Scientist: The target is the DNA-binding transcriptional regulator BolA from Alphaproteobacteria.

Target sequence: MTKSERKNRIEQVIIKFLSPQYISIIDESALHEGHNSAPKGGESHFKIIIKSHQFSGKTRIERERMVQNLLAEEFKSGLHALTMSLDTP

Starting binder: GLNENEYDVEVYVRKDGNVYPVDALMESSKGKEFSFHIPKVPYREDIESKARNKIRELLRGSNATIRFIYE

Predicted complex (target, then binder):
Amino acid sequence: MTKSERKNRIEQVIIKFLSPQYISIIDESALHEGHNSAPKGGESHFKIIIKSHQFSGKTRIERERMVQNLLAEEFKSGLHALTMSLDTP
Amino acid sequence: GLNENEYDVEVYVRKDGNVYPVDALMESSKGKEFSFHIPKVPYREDIESKARNKIRELLRGSNATIRFIYE
Repeated sequence: MTKSERKNRIEQVIIKFLSPQYISIIDESALHEGHNSAPKGGESHFKIIIKSHQFSGKTRIERERMVQNLLAEEFKSGLHALTMSLDTP
Repeated sequence: GLNENEYDVEVYVRKDGNVYPVDALMESSKGKEFSFHIPKVPYREDIESKARNKIRELLRGSNATIRFIYE
């Protein structure tokens, strides 16, 4: 597992705005074909598991949109895709 | 990816002030899920081309059925 600036930034933003009861962030960039259509430096694909009371009453697209919008700057700078599990505690 | 999977892609578009943030949900026939976000597309006519280009980049070697949902 490689420590990463993007992973840390993602974690900090999610904690700040979603106050999760559980968070797990996994860099899955190596699973998406290392013949490198991915940006330089990896950190292009993440799996994110979040349990937060702030997801209560929200649909899947609403929950995913909340997270995607918090990470807009990462999507501009090399984040390609997320796999997300977004639940209430 | 270089998968031979088929993906269903739902691309959600909304207007936010003078720009269009775009959020896409992608699911393969084998249950693999991805999503992506395009922040602040400035022109509505560029949305579909930008989304299709991103989908092609992410899903190389896979077929995709794409549906655009304008909110």

All structures and effects on binding discussed here are computer predictions, not measurements.

What does Ala24→Phe + His37→Ala + Pro39→Leu do to the binder?

Colleague: It comes out behind in the prediction. Position 24 lies on the binder's second strand, and 37 and 39 on its third. Neither this design nor the starting one can be placed reliably on the target, so contacts offer no explanation. The start remains the parent, meaning the best design so far.

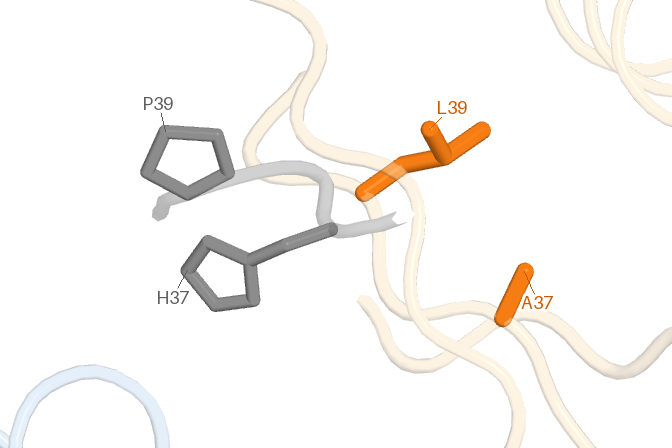
His37→Ala + Pro39→Leu, with old side chains gray and new ones orange; target residues, blue when shown, are too distant to draw. Only one of the repeated predictions is pictured each time, with dashes for its possible hydrogen bonds; the text goes by what most predictions agree on, which may be fewer bonds.

Scientist: And Arg14→Leu, on the first strand?

Colleague: Predicted affinity decreases, so the parent stays. A positive side chain becomes hydrophobic, but the binding arrangement is uncertain with either.

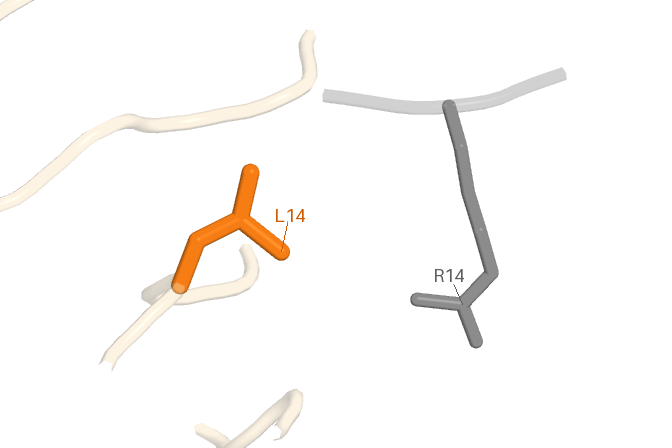
Arg14→Leu, with no target residue near enough to show.

Scientist: What about Pro39→Ile?

Colleague: It is predicted to be tolerated, with no gain to carry forward. Isoleucine generally suits a strand better than proline, yet the binder still has no well-defined place on the target.

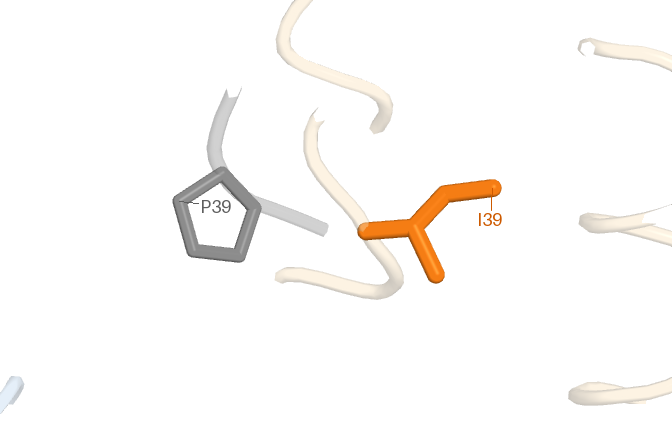
Pro39→Ile, with no target residue within drawing distance.

Scientist: How does Glu33→Gln on the third strand fare?

Colleague: It comes out ahead in the prediction and becomes the parent. The binder now takes up a credible position, with its Gln33 resting against the target's helical Arg60. Glutamine keeps glutamate's length while dropping the charge. Since glutamate would ordinarily suit an arginine neighbor, this contact alone doesn't explain the gain.

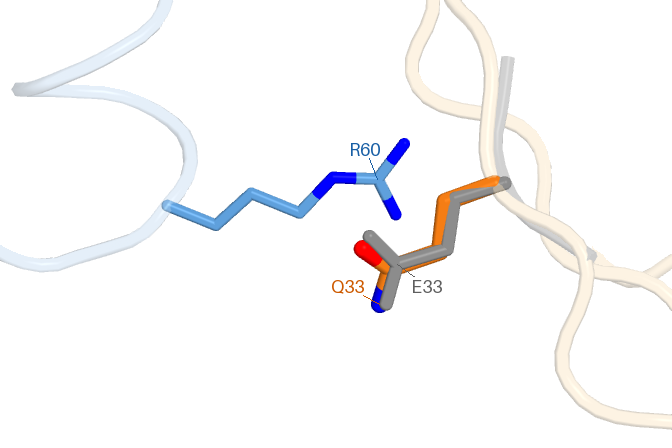
Glu33→Gln beside the target's Arg60.

Scientist: On that parent, what happens with Arg14→Met?

Colleague: Predicted affinity decreases sharply, and arginine stays. The binder's Arg14 sits near the target's Arg65, so removing a like charge might look helpful. Instead the modelled complex becomes unreliable, for reasons that pairing doesn't reveal.

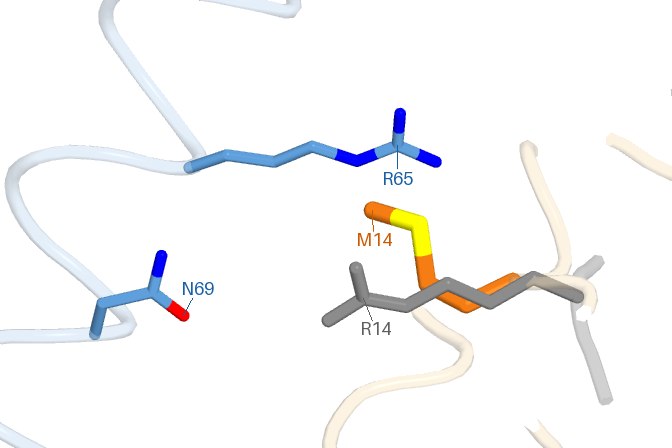
Arg14→Met with target residues Arg65 and Asn69.

Scientist: And Tyr12→His + Arg14→Met + His37→Phe?

Colleague: That design falls far behind in the prediction and is dropped. In the parent, first-strand Tyr12 leans on the target's Ile61, and His37 on the target's Gln68 and Phe75. The variant has no dependable placement. It includes Arg14→Met, which is damaging alone and may be enough to account for the loss.

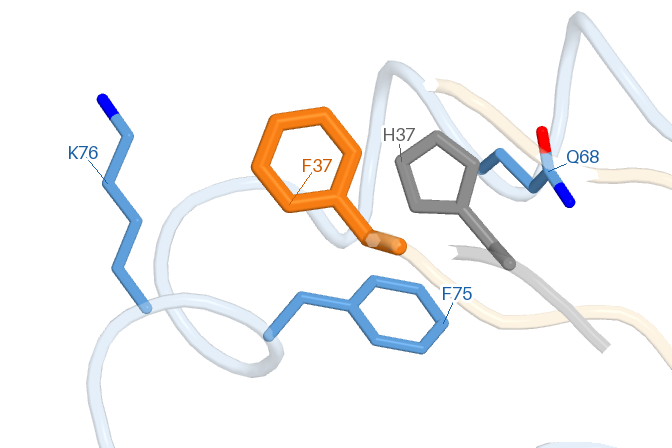
His37→Phe with the target's Gln68, Phe75 and Lys76.

Scientist: What does Tyr12→His do by itself?

Colleague: Predicted affinity is about unchanged, so the parent stands. Histidine still lies against the target's Ile61, suggesting that either ring can cover it. The binder shifts, and its Ser35 trades a backbone hydrogen bond with target Leu82 for one with Met84 while settling against Glu64. Binder Glu57 gains a hydrogen bond to target His32.

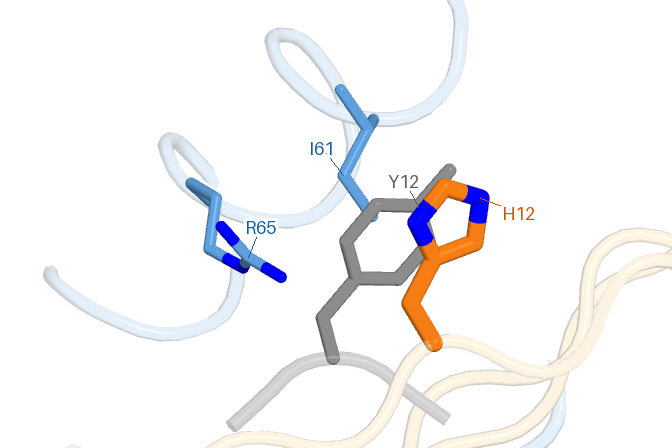
Tyr12→His near the target's Ile61 and Arg65.

Scientist: How about His37→Ser + Pro39→Gly + Lys54→Asp?

Colleague: Together they are predicted to be severely damaging and aren't kept. The parent's His37 meets target Gln68 and Phe75, its Pro39 grazes Phe75, and its helical Lys54 brushes target His80. Afterward no clear binding arrangement remains. Lost packing, a looser strand or the reversed charge could each contribute.

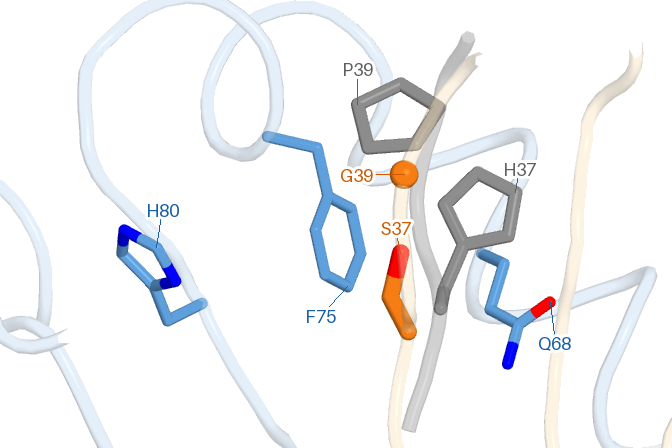
His37→Ser + Pro39→Gly with target residues Gln68, Phe75 and His80.

Scientist: What about His37→Thr?

Colleague: It comes out roughly level in the prediction and isn't adopted. The smaller, strand-friendly threonine keeps contact with target Phe75 but not Gln68. As the binder shifts, its Arg14 meets target Arg65, and its Asp23 meets target Ile61, close to the like-charged Glu64. Binder Leu25 leaves Glu64, and Ser35 loses its backbone pairing with target Leu82. These changes may offset one another.

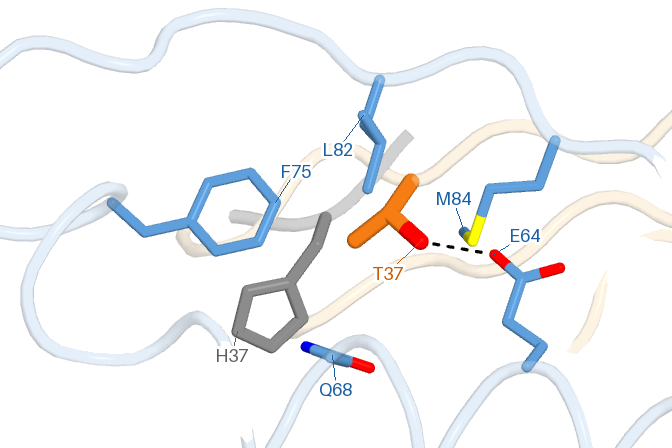
His37→Thr among the target's Glu64, Gln68, Phe75, Leu82 and Met84.

Scientist: And His37→Asp?

Colleague: Predicted affinity drops steeply, so histidine remains. Its packing against target Gln68 and Phe75 gives way to an uncertain complex. Since threonine is tolerated, the likely trouble is a negative charge near the target's hydrophobic Phe75 and acidic Glu64, or aspartate's poor fit in strands.

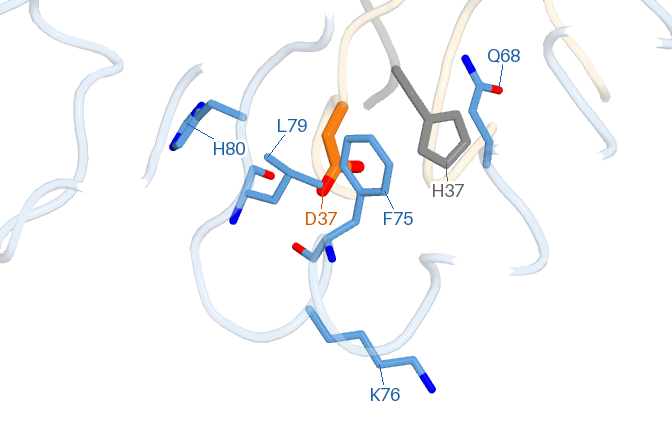
His37→Asp with the target's Gln68, Phe75, Lys76, Leu79 and His80.

Scientist: What comes of Ser35→Phe + Phe36→His + His37→Tyr + Glu57→Leu?

Colleague: The design comes out behind in the prediction and is set aside. In the parent's third strand, Ser35 hydrogen-bonds to target Glu64 and Leu82, Phe36 skims target Gln68 and His80, and His37 rests on Gln68 and Phe75. Glu57, on the binder's helix, hydrogen-bonds to target Ser37. The variant can't be positioned reliably. Losing polar side chains at 35 and 57 may matter, but no replacement is isolated.

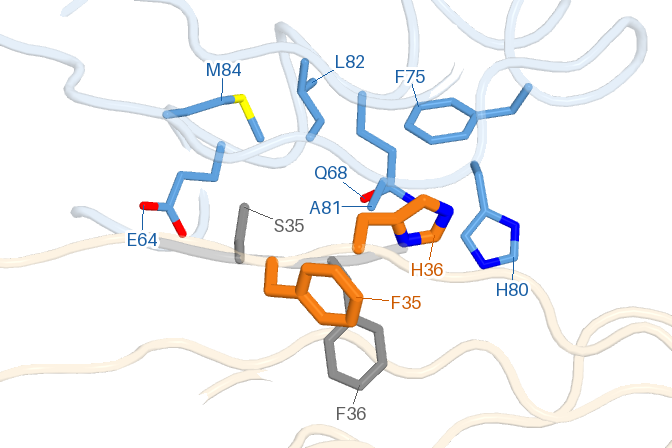
Ser35→Phe + Phe36→His with target residues including Glu64, Gln68, His80 and Leu82.

Scientist: What about Arg60→Pro, in a loop of the binder?

Colleague: It is predicted to be tolerated, leaving the parent in place. The arginine only brushes the target's His32 and His35, and proline makes no lasting contact, so those light touches seem dispensable.

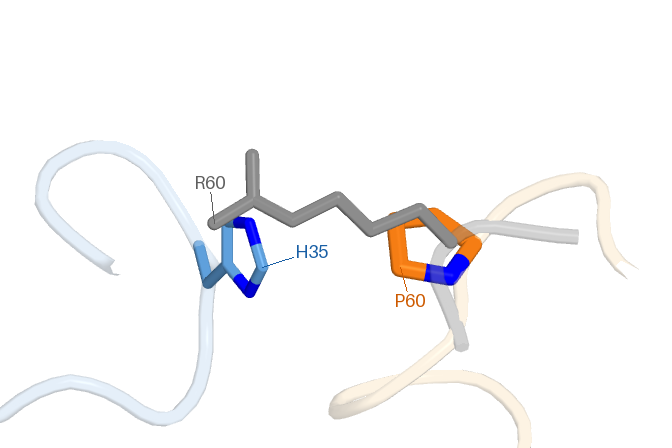
The binder's Arg60→Pro with the target's His35.

Scientist: And Phe34→Thr, on the third strand?

Colleague: Predicted affinity holds about steady, and the parent is unchanged. Phenylalanine makes only glancing contact with target Arg60, Leu82 and Thr83. Threonine does likewise and also grazes Met84, so the large ring apparently adds little.

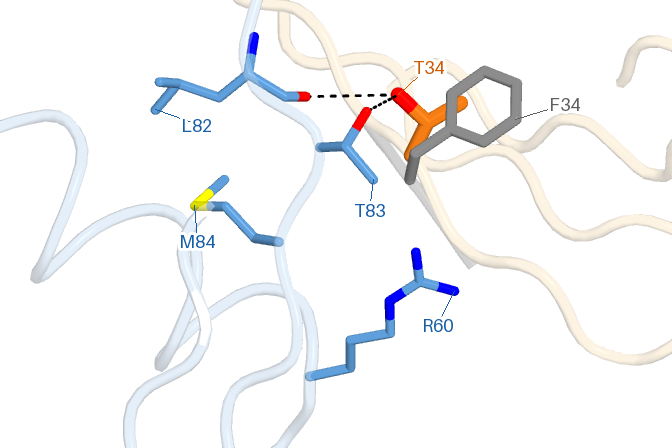
Phe34→Thr with target residues Arg60, Leu82, Thr83 and Met84.

Scientist: How does Phe34→Ser + His37→Phe + Lys50→Ile do?

Colleague: Predicted affinity increases, making this the parent. The backbone of binder Ser34 now hydrogen-bonds to target Arg60. Phe37 keeps histidine's packing against target Gln68 and Phe75 and takes over the backbone bond to Leu82 from binder Ser35. Position 50, on the helix, has no persistent target contact before or after.

The binder also moves, so its Arg14 hydrogen-bonds to Gln68 and its Asp23 lies against target Ile61, near the like-charged Glu64. The new backbone bonds may help, though the credit can't be divided among the replacements.

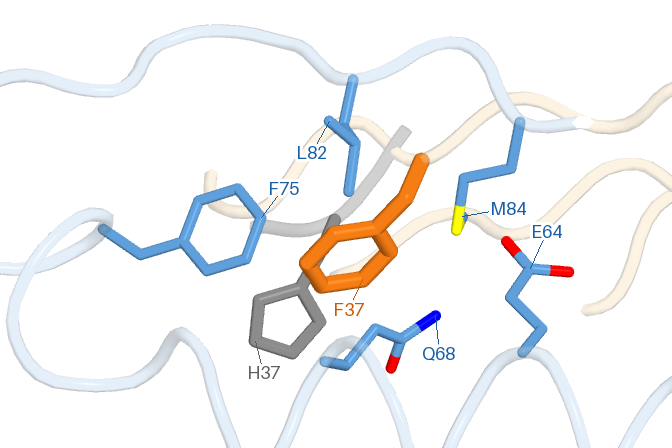
His37→Phe amid the target's Glu64, Gln68, Phe75, Leu82 and Met84.

Scientist: What about Tyr12→His + Arg14→Met + Pro21→Gln + Phe37→Gly?

Colleague: The combination is predicted to be advantageous, and all four carry forward. His12 keeps the contact with target Ile61. Met14 lies against target Arg65 as arginine did, without the repulsion but also without the hydrogen bond to Gln68. On the second strand, Gln21 just reaches target Glu64 and Arg65, where proline had no stable contact. Gly37 gives up phenylalanine's packing and Leu82 bond for a backbone hydrogen bond to Glu64.

Elsewhere, binder Ser35 settles against Glu64, Lys54 hydrogen-bonds to target His80, and Lys32 nears the target's like-charged Lys47. Binder Asp23 and Ser35 lose hydrogen bonds to Gln68 and Met84 respectively, and Pro39 loses its packing against Phe75. No single cause is identifiable, but Met14, so damaging in an earlier parent, seems to depend on its surroundings.

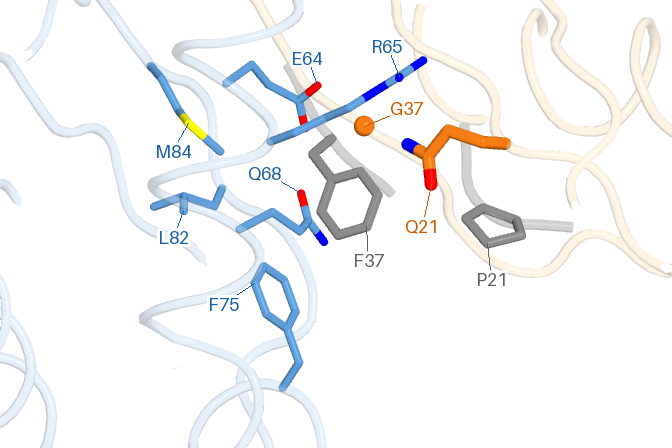
Phe37→Gly + Pro21→Gln with target residues including Glu64, Arg65, Gln68 and Phe75.

Scientist: And Asp23→Ser, on the second strand?

Colleague: This design comes out ahead in the prediction and takes over as parent. Aspartate forms a salt bridge with target Arg65 but sits close to the negative Glu64. Serine keeps the contact with target Ile61, and both touches and hydrogen-bonds to Glu64. Turning repulsion into a hydrogen bond plausibly outweighs the lost salt bridge. Binder Gln21 also gains packing against target Gln68 and a hydrogen bond to Asn69, while the backbone of binder Val22 bonds to Gln68.

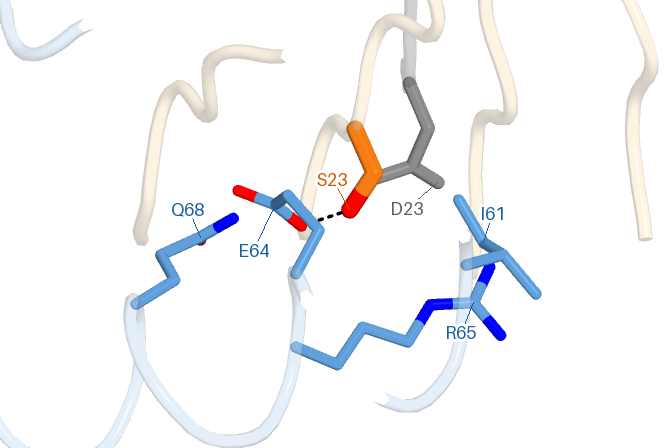
Asp23→Ser with the target's Ile61, Glu64, Arg65 and Gln68.

Scientist: What happens with Ser23→Tyr + Glu57→Thr + Glu71→Gly?

Colleague: Predicted affinity decreases greatly, and none is kept. The parent's Ser23 hydrogen-bonds to target Glu64, its Glu57 to target His45 and His80, and its terminal Glu71 forms a salt bridge with target Arg65. The variant has no trustworthy placement. Tyrosine may crowd the target helix, and the other two remove acidic partners, but their effects can't be separated.

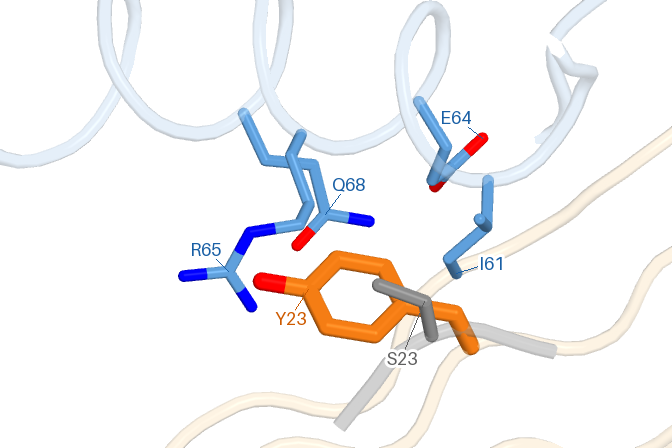
Ser23→Tyr with target residues Ile61, Glu64, Arg65 and Gln68.

Scientist: And Arg60→Leu in the binder's loop?

Colleague: It is predicted to be strongly damaging, so arginine stays. In this parent the arginine has no consistent target contact, whereas leucine lies against target His32. That added contact doesn't explain the loss, and proline's tolerance in an earlier parent argues against a general need for charge here.

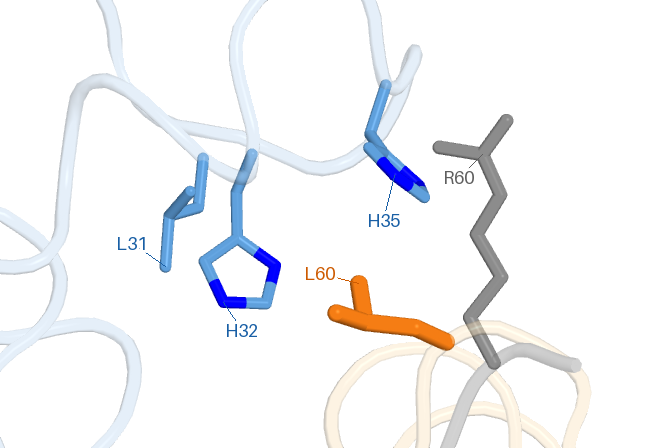
The binder's Arg60→Leu with the target's Leu31, His32 and His35.

Scientist: Which design is best overall?

Colleague: The one carrying Tyr12→His + Arg14→Met + Pro21→Gln + Asp23→Ser + Glu33→Gln + Phe34→Ser + His37→Gly + Lys50→Ile. It comes out far ahead of the start in the prediction, with a confidently modelled interface.

Final sequence: GLNENEYDVEVHVMKDGNVYQVSALMESSKGKQSSFGIPKVPYREDIESIARNKIRELLRGSNATIRFIYE

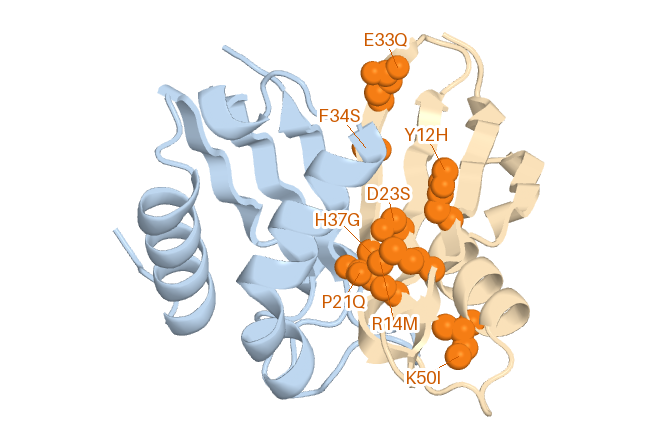
The final complex, with the target pale blue, the binder pale orange and side chains that differ from the start as orange spheres.

Scientist: So what does this target want from a binder?

Colleague: The predictions favor strands that present mostly uncharged side chains to the target's helical stretch from Arg60 to Asn69. Target Ile61 takes a ring at binder position 12 and the hydrophobic Leu25. Glutamine at 33 lies against Arg60, and a small hydrogen-bonding serine at 23 suits Glu64; these are the two replacements predicted to help on their own. Binder Gln21 offers an amide to Gln68 and Asn69, and Pro39 rests on Gln68 and Phe75 in the final model.

The binder's backbone also contributes, with positions 26 and 34 bonding to target Arg60, 22 to Gln68, 37 to Glu64 and 35 to Met84. On the binder's helix, the long polar Lys54 and Glu57 engage target His80, Glu57 also reaches His45, and Leu58 covers Thr83. The binder's acidic Glu71 pairs with target Arg65.

The predictions disfavor acidic residues at binder positions 23, 33 and 37, leucine at 60, and bulk at 23 combined with loss of the glutamates at 57 and 71. Replacing Arg14 calls for caution, since methionine there comes out ahead only alongside other changes.